Designing a minibinder for a winged helix-turn-helix regulator

How does a small protein cover a greasy surface without stranding the polar groups around it? That is the problem on this winged helix-turn-helix transcriptional regulator from Phenylobacterium conjunctum, where helices rich in leucine and alanine also carry hydroxyls and charges.

The target, possibly one domain of the full protein: MVITMDEQEISLSSTAAFLCASLAEGSRVLGVDPVSTLIILSAMQETDARPRSASALSRQLGLARETARRRVQDLRKAGFLAPPSSDEDGLELIERAEIAALSVMLADLAIQHARTFDGGRPVVDGPAQDTSF

The starting binder, 72 residues in three helices: MIIKMLKKLIKELEKLLKDSGNKKIAKKIMKKYGKEYRKLKEEFLKDEKKNPVEYFIELLQIFLEIYIEIES

In silico complex, binder last:
Amino acid sequence: MVITMDEQEISLSSTAAFLCASLAEGSRVLGVDPVSTLIILSAMQETDARPRSASALSRQLGLARETARRRVQDLRKAGFLAPPSSDEDGLELIERAEIAALSVMLADLAIQHARTFDGGRPVVDGPAQDTSF
Amino acid sequence: MIIKMLKKLIKELEKLLKDSGNKKIAKKIMKKYGKEYRKLKEEFLKDEKKNPVEYFIELLQIFLEIYIEIES
Repeated sequence: MVITMDEQEISLSSTAAFLCASLAEGSRVLGVDPVSTLIILSAMQETDARPRSASALSRQLGLARETARRRVQDLRKAGFLAPPSSDEDGLELIERAEIAALSVMLADLAIQHARTFDGGRPVVDGPAQDTSF
Repeated sequence: MIIKMLKKLIKELEKLLKDSGNKKIAKKIMKKYGKEYRKLKEEFLKDEKKNPVEYFIELLQIFLEIYIEIES
């Protein structure tokens, strides 16, 4: 009944790989940097989960507050986020084909990662059927 | 930049786990968040309306919480 430390370590590595792959592929699809991709992902959440200030966004994403604020401004200029409708830093996405593509790609990555069990079970995206050819 | 930070974070966690004095603390942290991690995966797979963005954000927050716990 004891879970080994190697299984737990593998689980953390697969999570880091998922987070990194999602940001890298998201950045490619969106044509923006990974920090901007994080902010767009935050804006894709349901209304109740979206941060309403740079401080809240900064806490949710582990970003410096000034970085979050500047990148939100850049994303508004680039046409990913709508202009603020009040004095607060709202995160309202402008409809774009890239957002739909990101959602589809992320769902695929998330399913693959969710099927990975604490390292001791089969890795979905790794058909290590044959290491040679 | 953020991708490099995540990779650095995992390397710092691996280094901590190699330290024999910290292995017990690291195991307890992993067991605490491992259950939440597994529950997230199971619930995501069961939910017919898959919400991959919520899944990503929640996993990110778990990972960041683990890092903060170890740094304290």

All structures here are computed, and each effect rests on a prediction model's interface score rather than a measurement. Every candidate adds binder mutations to the parent sequence, the best design so far.

What happens with leucine in place of Ile10, valine for Lys23, proline for Lys27 and lysine for Leu59? The calculation strongly disfavors the set. Leu59 lies against the target's Thr15 and Phe18, while lysine meets His113 instead, probably leaving that patch poorly covered. Proline loses Lys27's contact with target Met5 and may distort the second helix.

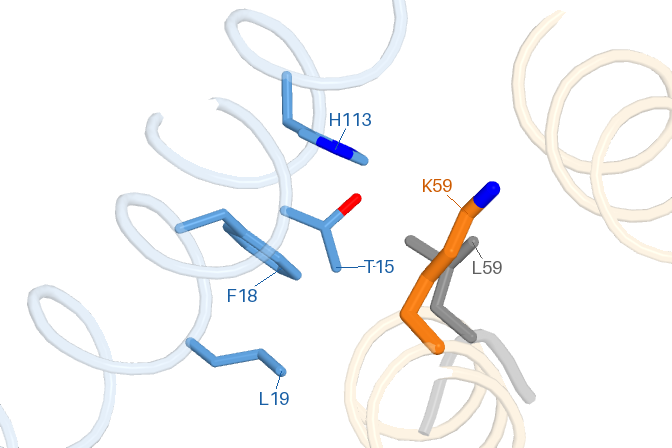
Lysine in place of Leu59 near target Thr15, Phe18 and His113, with the old side chain gray, the new one orange and target residues blue. These views use one predicted model apiece and draw its polar contacts as dashes; the text counts only contacts that most of the models share.

How about lysine in place of Leu13, phenylalanine for both Tyr37 and Asn51, and isoleucine for Leu60? This candidate is far inferior by the score, with no reliable placement on the target. Tyr37 hydrogen-bonds to the target's Thr15 and His113, which phenylalanine cannot do without a hydroxyl. Putting a charge where Leu13 meets target Leu12 may also hurt.

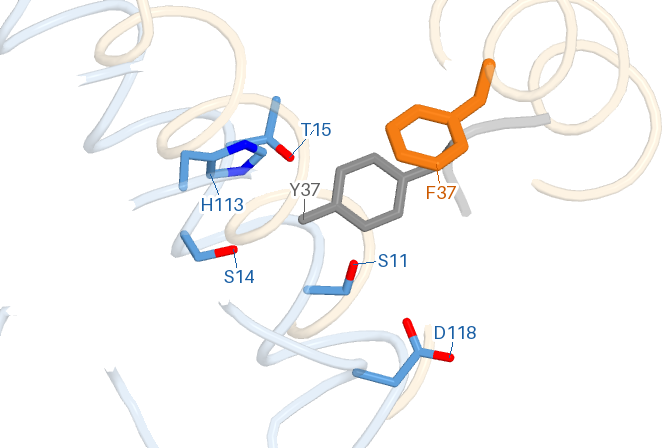
Phenylalanine in place of Tyr37, overlaid on the parent pose near target Thr15 and His113.

Next, what of isoleucine in place of Leu6, aspartate for Phe56, phenylalanine for Leu60 and arginine for Gln61? The prediction is highly deleterious, and the binding mode is uncertain. Phe56, on the third helix, nestles among the target's Phe18, Leu19, Leu23, Leu38 and Leu41. Aspartate is the likeliest culprit, since burying a charge among hydrocarbons is costly.

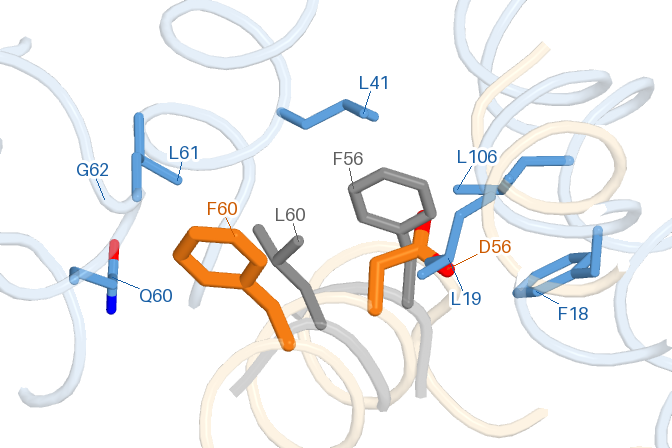
Aspartate in place of Phe56 and phenylalanine for Leu60, overlaid on the parent pose near target Phe18, Leu41 and Leu61.

What follows from asparagine in place of Ile10, isoleucine for Leu59, glutamate for Leu60 and valine for Ile66? The change is predicted to be neutral, so the parent sequence stays. Ile59 keeps a hydrophobic side chain on target Phe18, and Val66 reaches target Leu12. Asn10 and Glu60 still touch the target's Ala16 and Leu61, respectively, suggesting that these two positions can tolerate polarity.

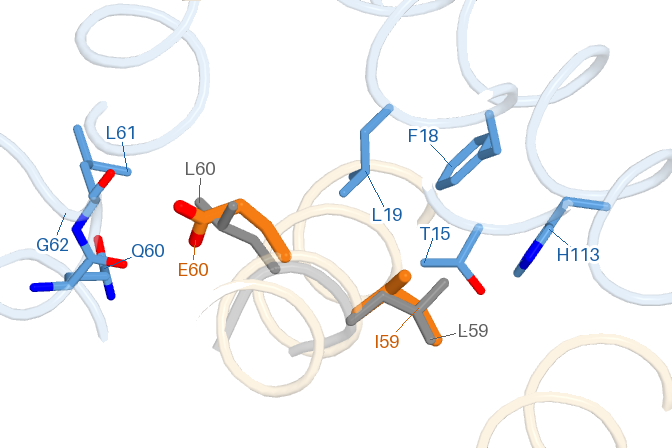
Isoleucine in place of Leu59 and glutamate for Leu60 near target Phe18, Leu19 and Leu61.

And phenylalanine in place of Ile10, glutamine for Arg38, leucine for Pro52 and aspartate for Phe63? A much weaker binder is expected, and the model cannot dock it convincingly. Phe63 covers the target's Leu12, Thr15, Ala16 and Leu19, a largely nonpolar stretch that probably offers a carboxylate little in return for shedding water.

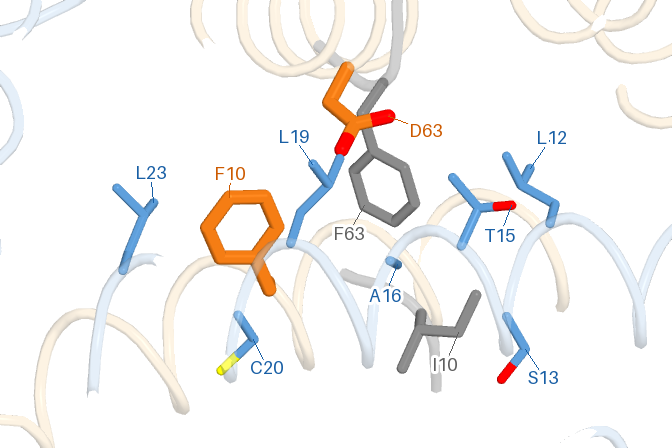
Aspartate in place of Phe63 and phenylalanine for Ile10 near target Leu12, Ala16 and Leu19.

How does the binder fare with asparagine in place of Tyr37, histidine for Arg38, tyrosine for Pro52 and serine for Tyr55? It is heavily disfavored, with no dependable pose. Both original tyrosines hydrogen-bond to target His113, and Tyr55 also rests on the target's Phe18, Ala110 and Ala114. The replacements are polar but probably too short to do these jobs.

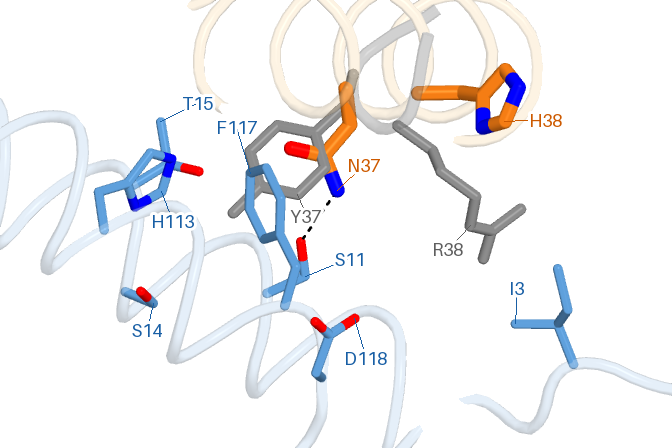
Asparagine in place of Tyr37 and histidine for Arg38 near target Thr15 and His113.

What about proline in place of Ile2, arginine for Lys31, glutamate for Gly34 and alanine for Val53? The combination is predicted to be beneficial, and all four mutations enter the parent sequence. Pro2, near the start of a helix where proline fits easily, touches the target's Pro34, Val35 and Leu38. Glu34 reaches target Gln8 and Glu9, while Arg31 makes no lasting contact. Ala53 keeps target Leu41 and Met44, and nearby binder Asn51 gains a hydrogen bond to the Met44 backbone. The smaller side chain may allow a closer approach, though no mutation can be credited alone.

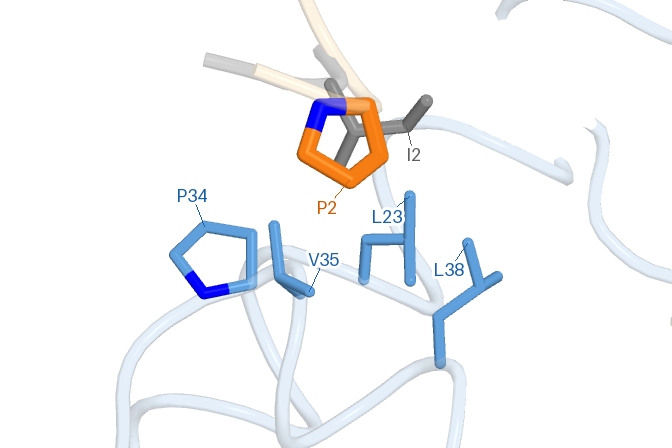
Proline in place of Ile2 near target Pro34, Val35 and Leu38.

From this parent, what comes of methionine in place of Leu13, glutamate for Leu17, tyrosine for Ala53 and isoleucine for Phe56? The result is inferior by the score. Tyr53 adds hydrogen bonds to target Ser103, and Glu17 to target Ser13. But Ile56 touches only the target's Phe18 and Leu106, abandoning most of the ring's pocket, and binder Asn51 loses its bond to target Met44. The new bonds apparently do not compensate.

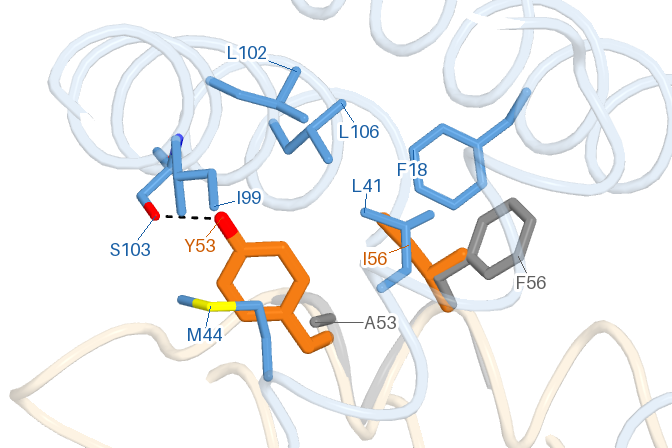
Tyrosine in place of Ala53 and isoleucine for Phe56 near target Phe18, Met44 and Ser103.

What does the model make of phenylalanine in place of Leu45, serine for Ala53, asparagine for Tyr55 and leucine for Phe56? It predicts a far weaker binder and finds no trustworthy arrangement. Two neighboring rings that both meet target Phe18 vanish together. Leucine is still greasy, but may lack the breadth to fill Phe56's pocket.

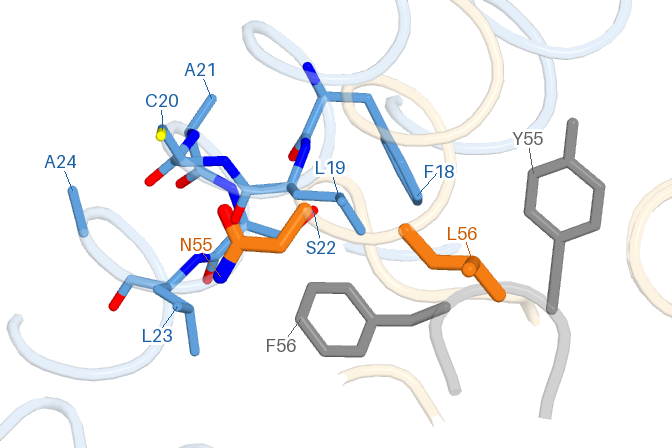
Leucine in place of Phe56 and asparagine for Tyr55, overlaid on the parent pose near target Phe18, Leu19 and Leu23.

Consider histidine in place of Leu13, threonine for Tyr33, methionine for Asn51 and glycine for Ala53: what results? The predicted effect is strongly deleterious. Met51, in the loop before the third helix, touches the target's Met44 and Glu46 but loses asparagine's hydrogen bonds to them. Gly53 only grazes the surface and may loosen its helix, so smaller is not necessarily better here.

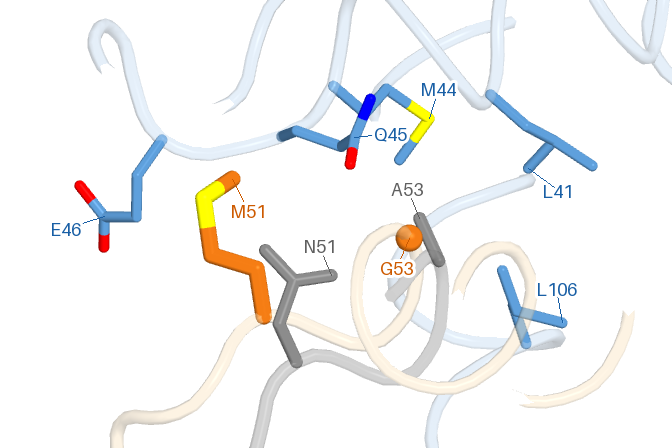
Methionine in place of Asn51 and glycine for Ala53 near target Leu41, Met44 and Glu46.

What is the effect of glutamine in place of Glu14, leucine for both Lys41 and Phe44, and glutamine for Phe56? The score falls sharply. Gln56 hydrogen-bonds to target Ser22 but loses the target's Leu23, Leu38 and Leu41, probably a poor exchange. On the second helix, Leu44 hardly reaches target Ala110, and Leu41 gives up lysine's hydrogen bonds to target Thr116.

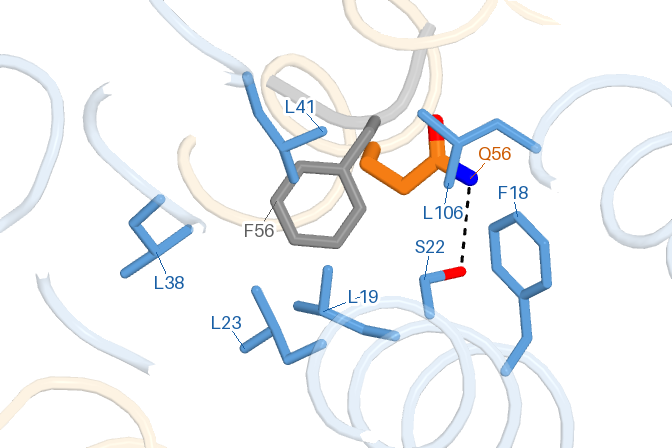
Glutamine in place of Phe56 near target Ser22, Leu23, Leu38 and Leu41.

How do leucine in place of Ile3, glutamate for Leu13 and proline for both Glu54 and Ile57 perform? They are strongly disfavored, leaving the pose unresolved. Glu54 bonds to the backbone of target Glu46, and Ile57 lies against the target's Ser42, Gln45 and Gln60. Proline lacks a backbone amide hydrogen, so it could disrupt the third helix, especially at position 57.

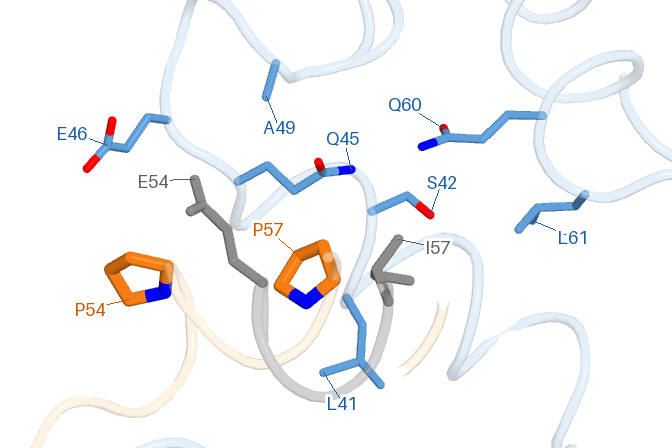
Proline in place of Glu54 and Ile57 near target Gln45, Glu46 and Gln60.

What about phenylalanine in place of Pro52, arginine for Glu54, glutamine for Leu59 and alanine for Phe63? A weaker binder is expected, in a shifted pose. Arg54 turns a like-charge encounter with target Glu46 into a salt bridge, and Phe52 reaches target Phe18 and Leu41. However, Ala63 loses the ring's contacts with the target's Leu12 and Thr15, and Gln59 also leaves Thr15. Those losses plausibly outweigh the gains.

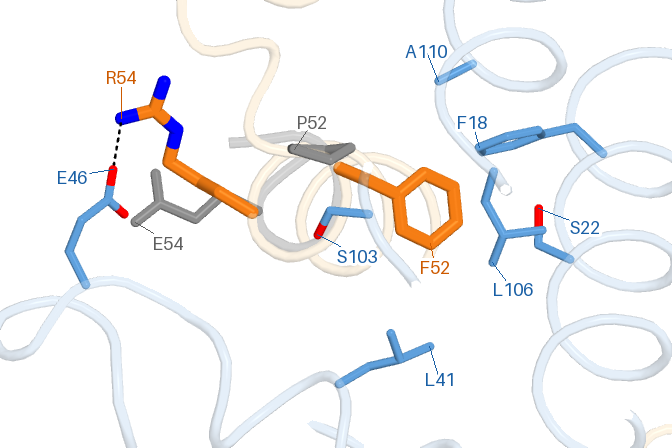
Phenylalanine in place of Pro52 and arginine for Glu54 near target Phe18, Leu41 and Glu46.

And tyrosine in place of Met30, glutamine for Tyr55, serine for Leu59 and isoleucine for Phe63? This candidate is far inferior by the score, with no credible complex. The original residues at 55, 59 and 63 form a stripe along the third helix, covering the target's Leu12, Thr15 and Phe18. Shrinking all three probably leaves gaps.

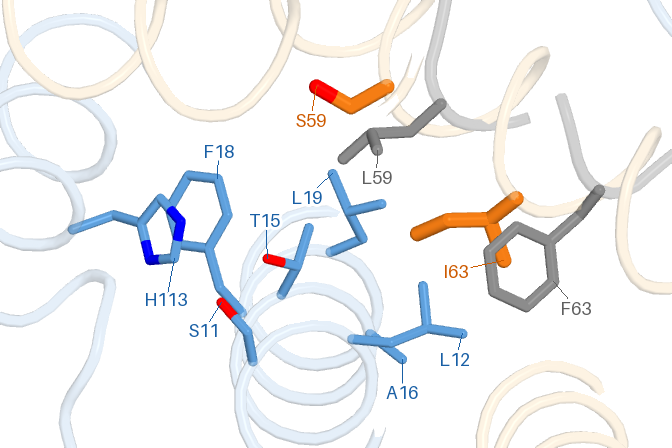
Isoleucine in place of Phe63 and serine for Leu59 near target Leu12, Thr15 and Phe18.

What follows from methionine in place of Ile10, tyrosine for Leu17, tryptophan for Ala53 and histidine for Gln61? The calculation is strongly unfavorable and settles on no clear pose. Tryptophan may crowd the target's Leu41 and Met44, although tyrosine found room there, so the old contacts offer no firm explanation.

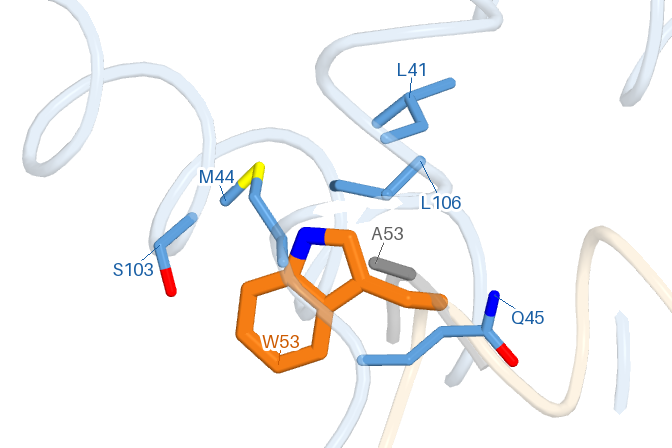
Tryptophan in place of Ala53 near target Leu41, Met44 and Gln45.

How about proline in place of Glu34, arginine for Tyr37, phenylalanine for Leu45 and leucine for Pro52? Much weaker binding is predicted. Leu52 keeps proline's contacts, but the second helix loses much of its hold. Arg37 drops the hydrogen bonds to the target's Ser11 and Thr15, Pro34 leaves target Gln8 and Glu9, and Phe45 merely brushes target Ala114. A mid-helix proline may contribute by bending the backbone.

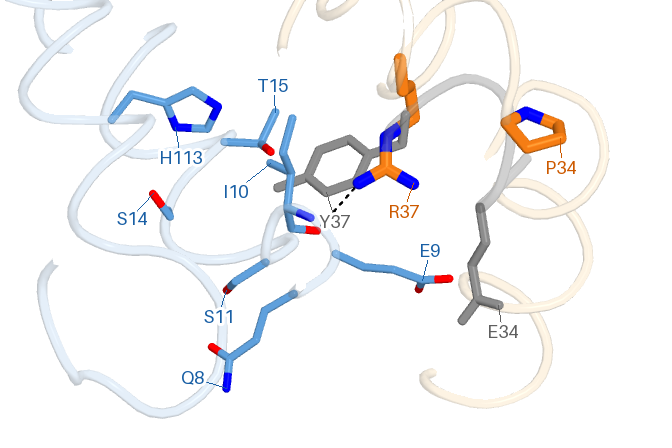
Arginine in place of Tyr37 and proline for Glu34 near target Glu9, Ser11 and Thr15.

What happens with isoleucine in place of Leu6, lysine for Glu14, aspartate for Glu34 and arginine for Asn51? The set is strongly favored by the calculation and becomes the parent sequence. The pose shifts: Ile6 meets the target's Leu38 and Leu63, where leucine met Leu19 and Cys20, and Lys14 reaches target Ala17. Arg51 forms a salt bridge with target Glu46, while Asp34 sits near the like charge of target Glu7. The reseated first helix and new charge pair plausibly drive the gain. Ile6 also appeared in the disfavored candidate carrying Asp56, a reminder that a mutation is judged with its companions.

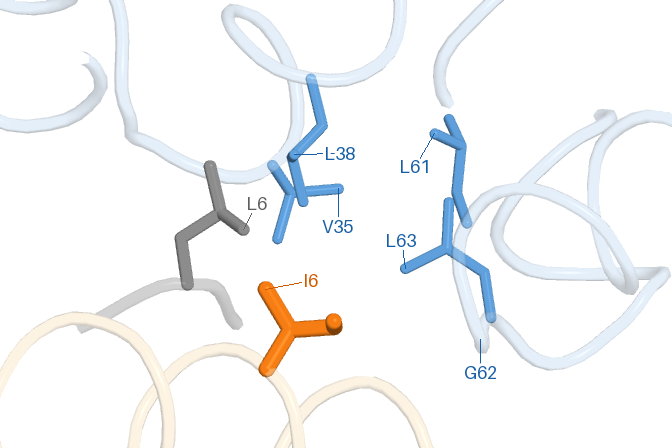
Isoleucine in place of Leu6, with the old binder overlaid on the new pose, near target Leu38 and Leu63.

This is the best design overall, far superior to the start by the score and with a confidently predicted interface: MPIKMIKKLIKELKKLLKDSGNKKIAKKIMRKYDKEYRKLKEEFLKDEKKRPAEYFIELLQIFLEIYIEIES

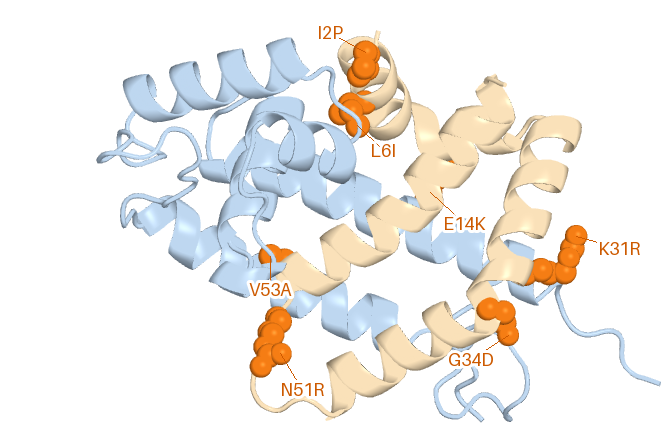
The final complex, with the target pale blue, the binder pale orange and side chains that differ from the start as orange spheres.

For this target, the predictions favor a hydrophobic core on the binder's third helix: Phe56 in the leucine-lined pocket, leucine or isoleucine at 59 against target Phe18, and Phe63 over target Leu12. Binder Tyr37 and Tyr55 supply both rings and hydroxyls around target His113. The best design adds a compact Ala53 beside target Met44, nonpolar first-helix residues against target Leu23, Leu38 and Leu63, and basic side chains facing target Glu7, Glu9, Glu46 and Asp118.

The calculations disfavor candidates that shrink the core aromatics, bury charges in their place, put prolines within helices or trade broad packing for an extra polar contact. Because the mutations always come in groups, these preferences remain inferences.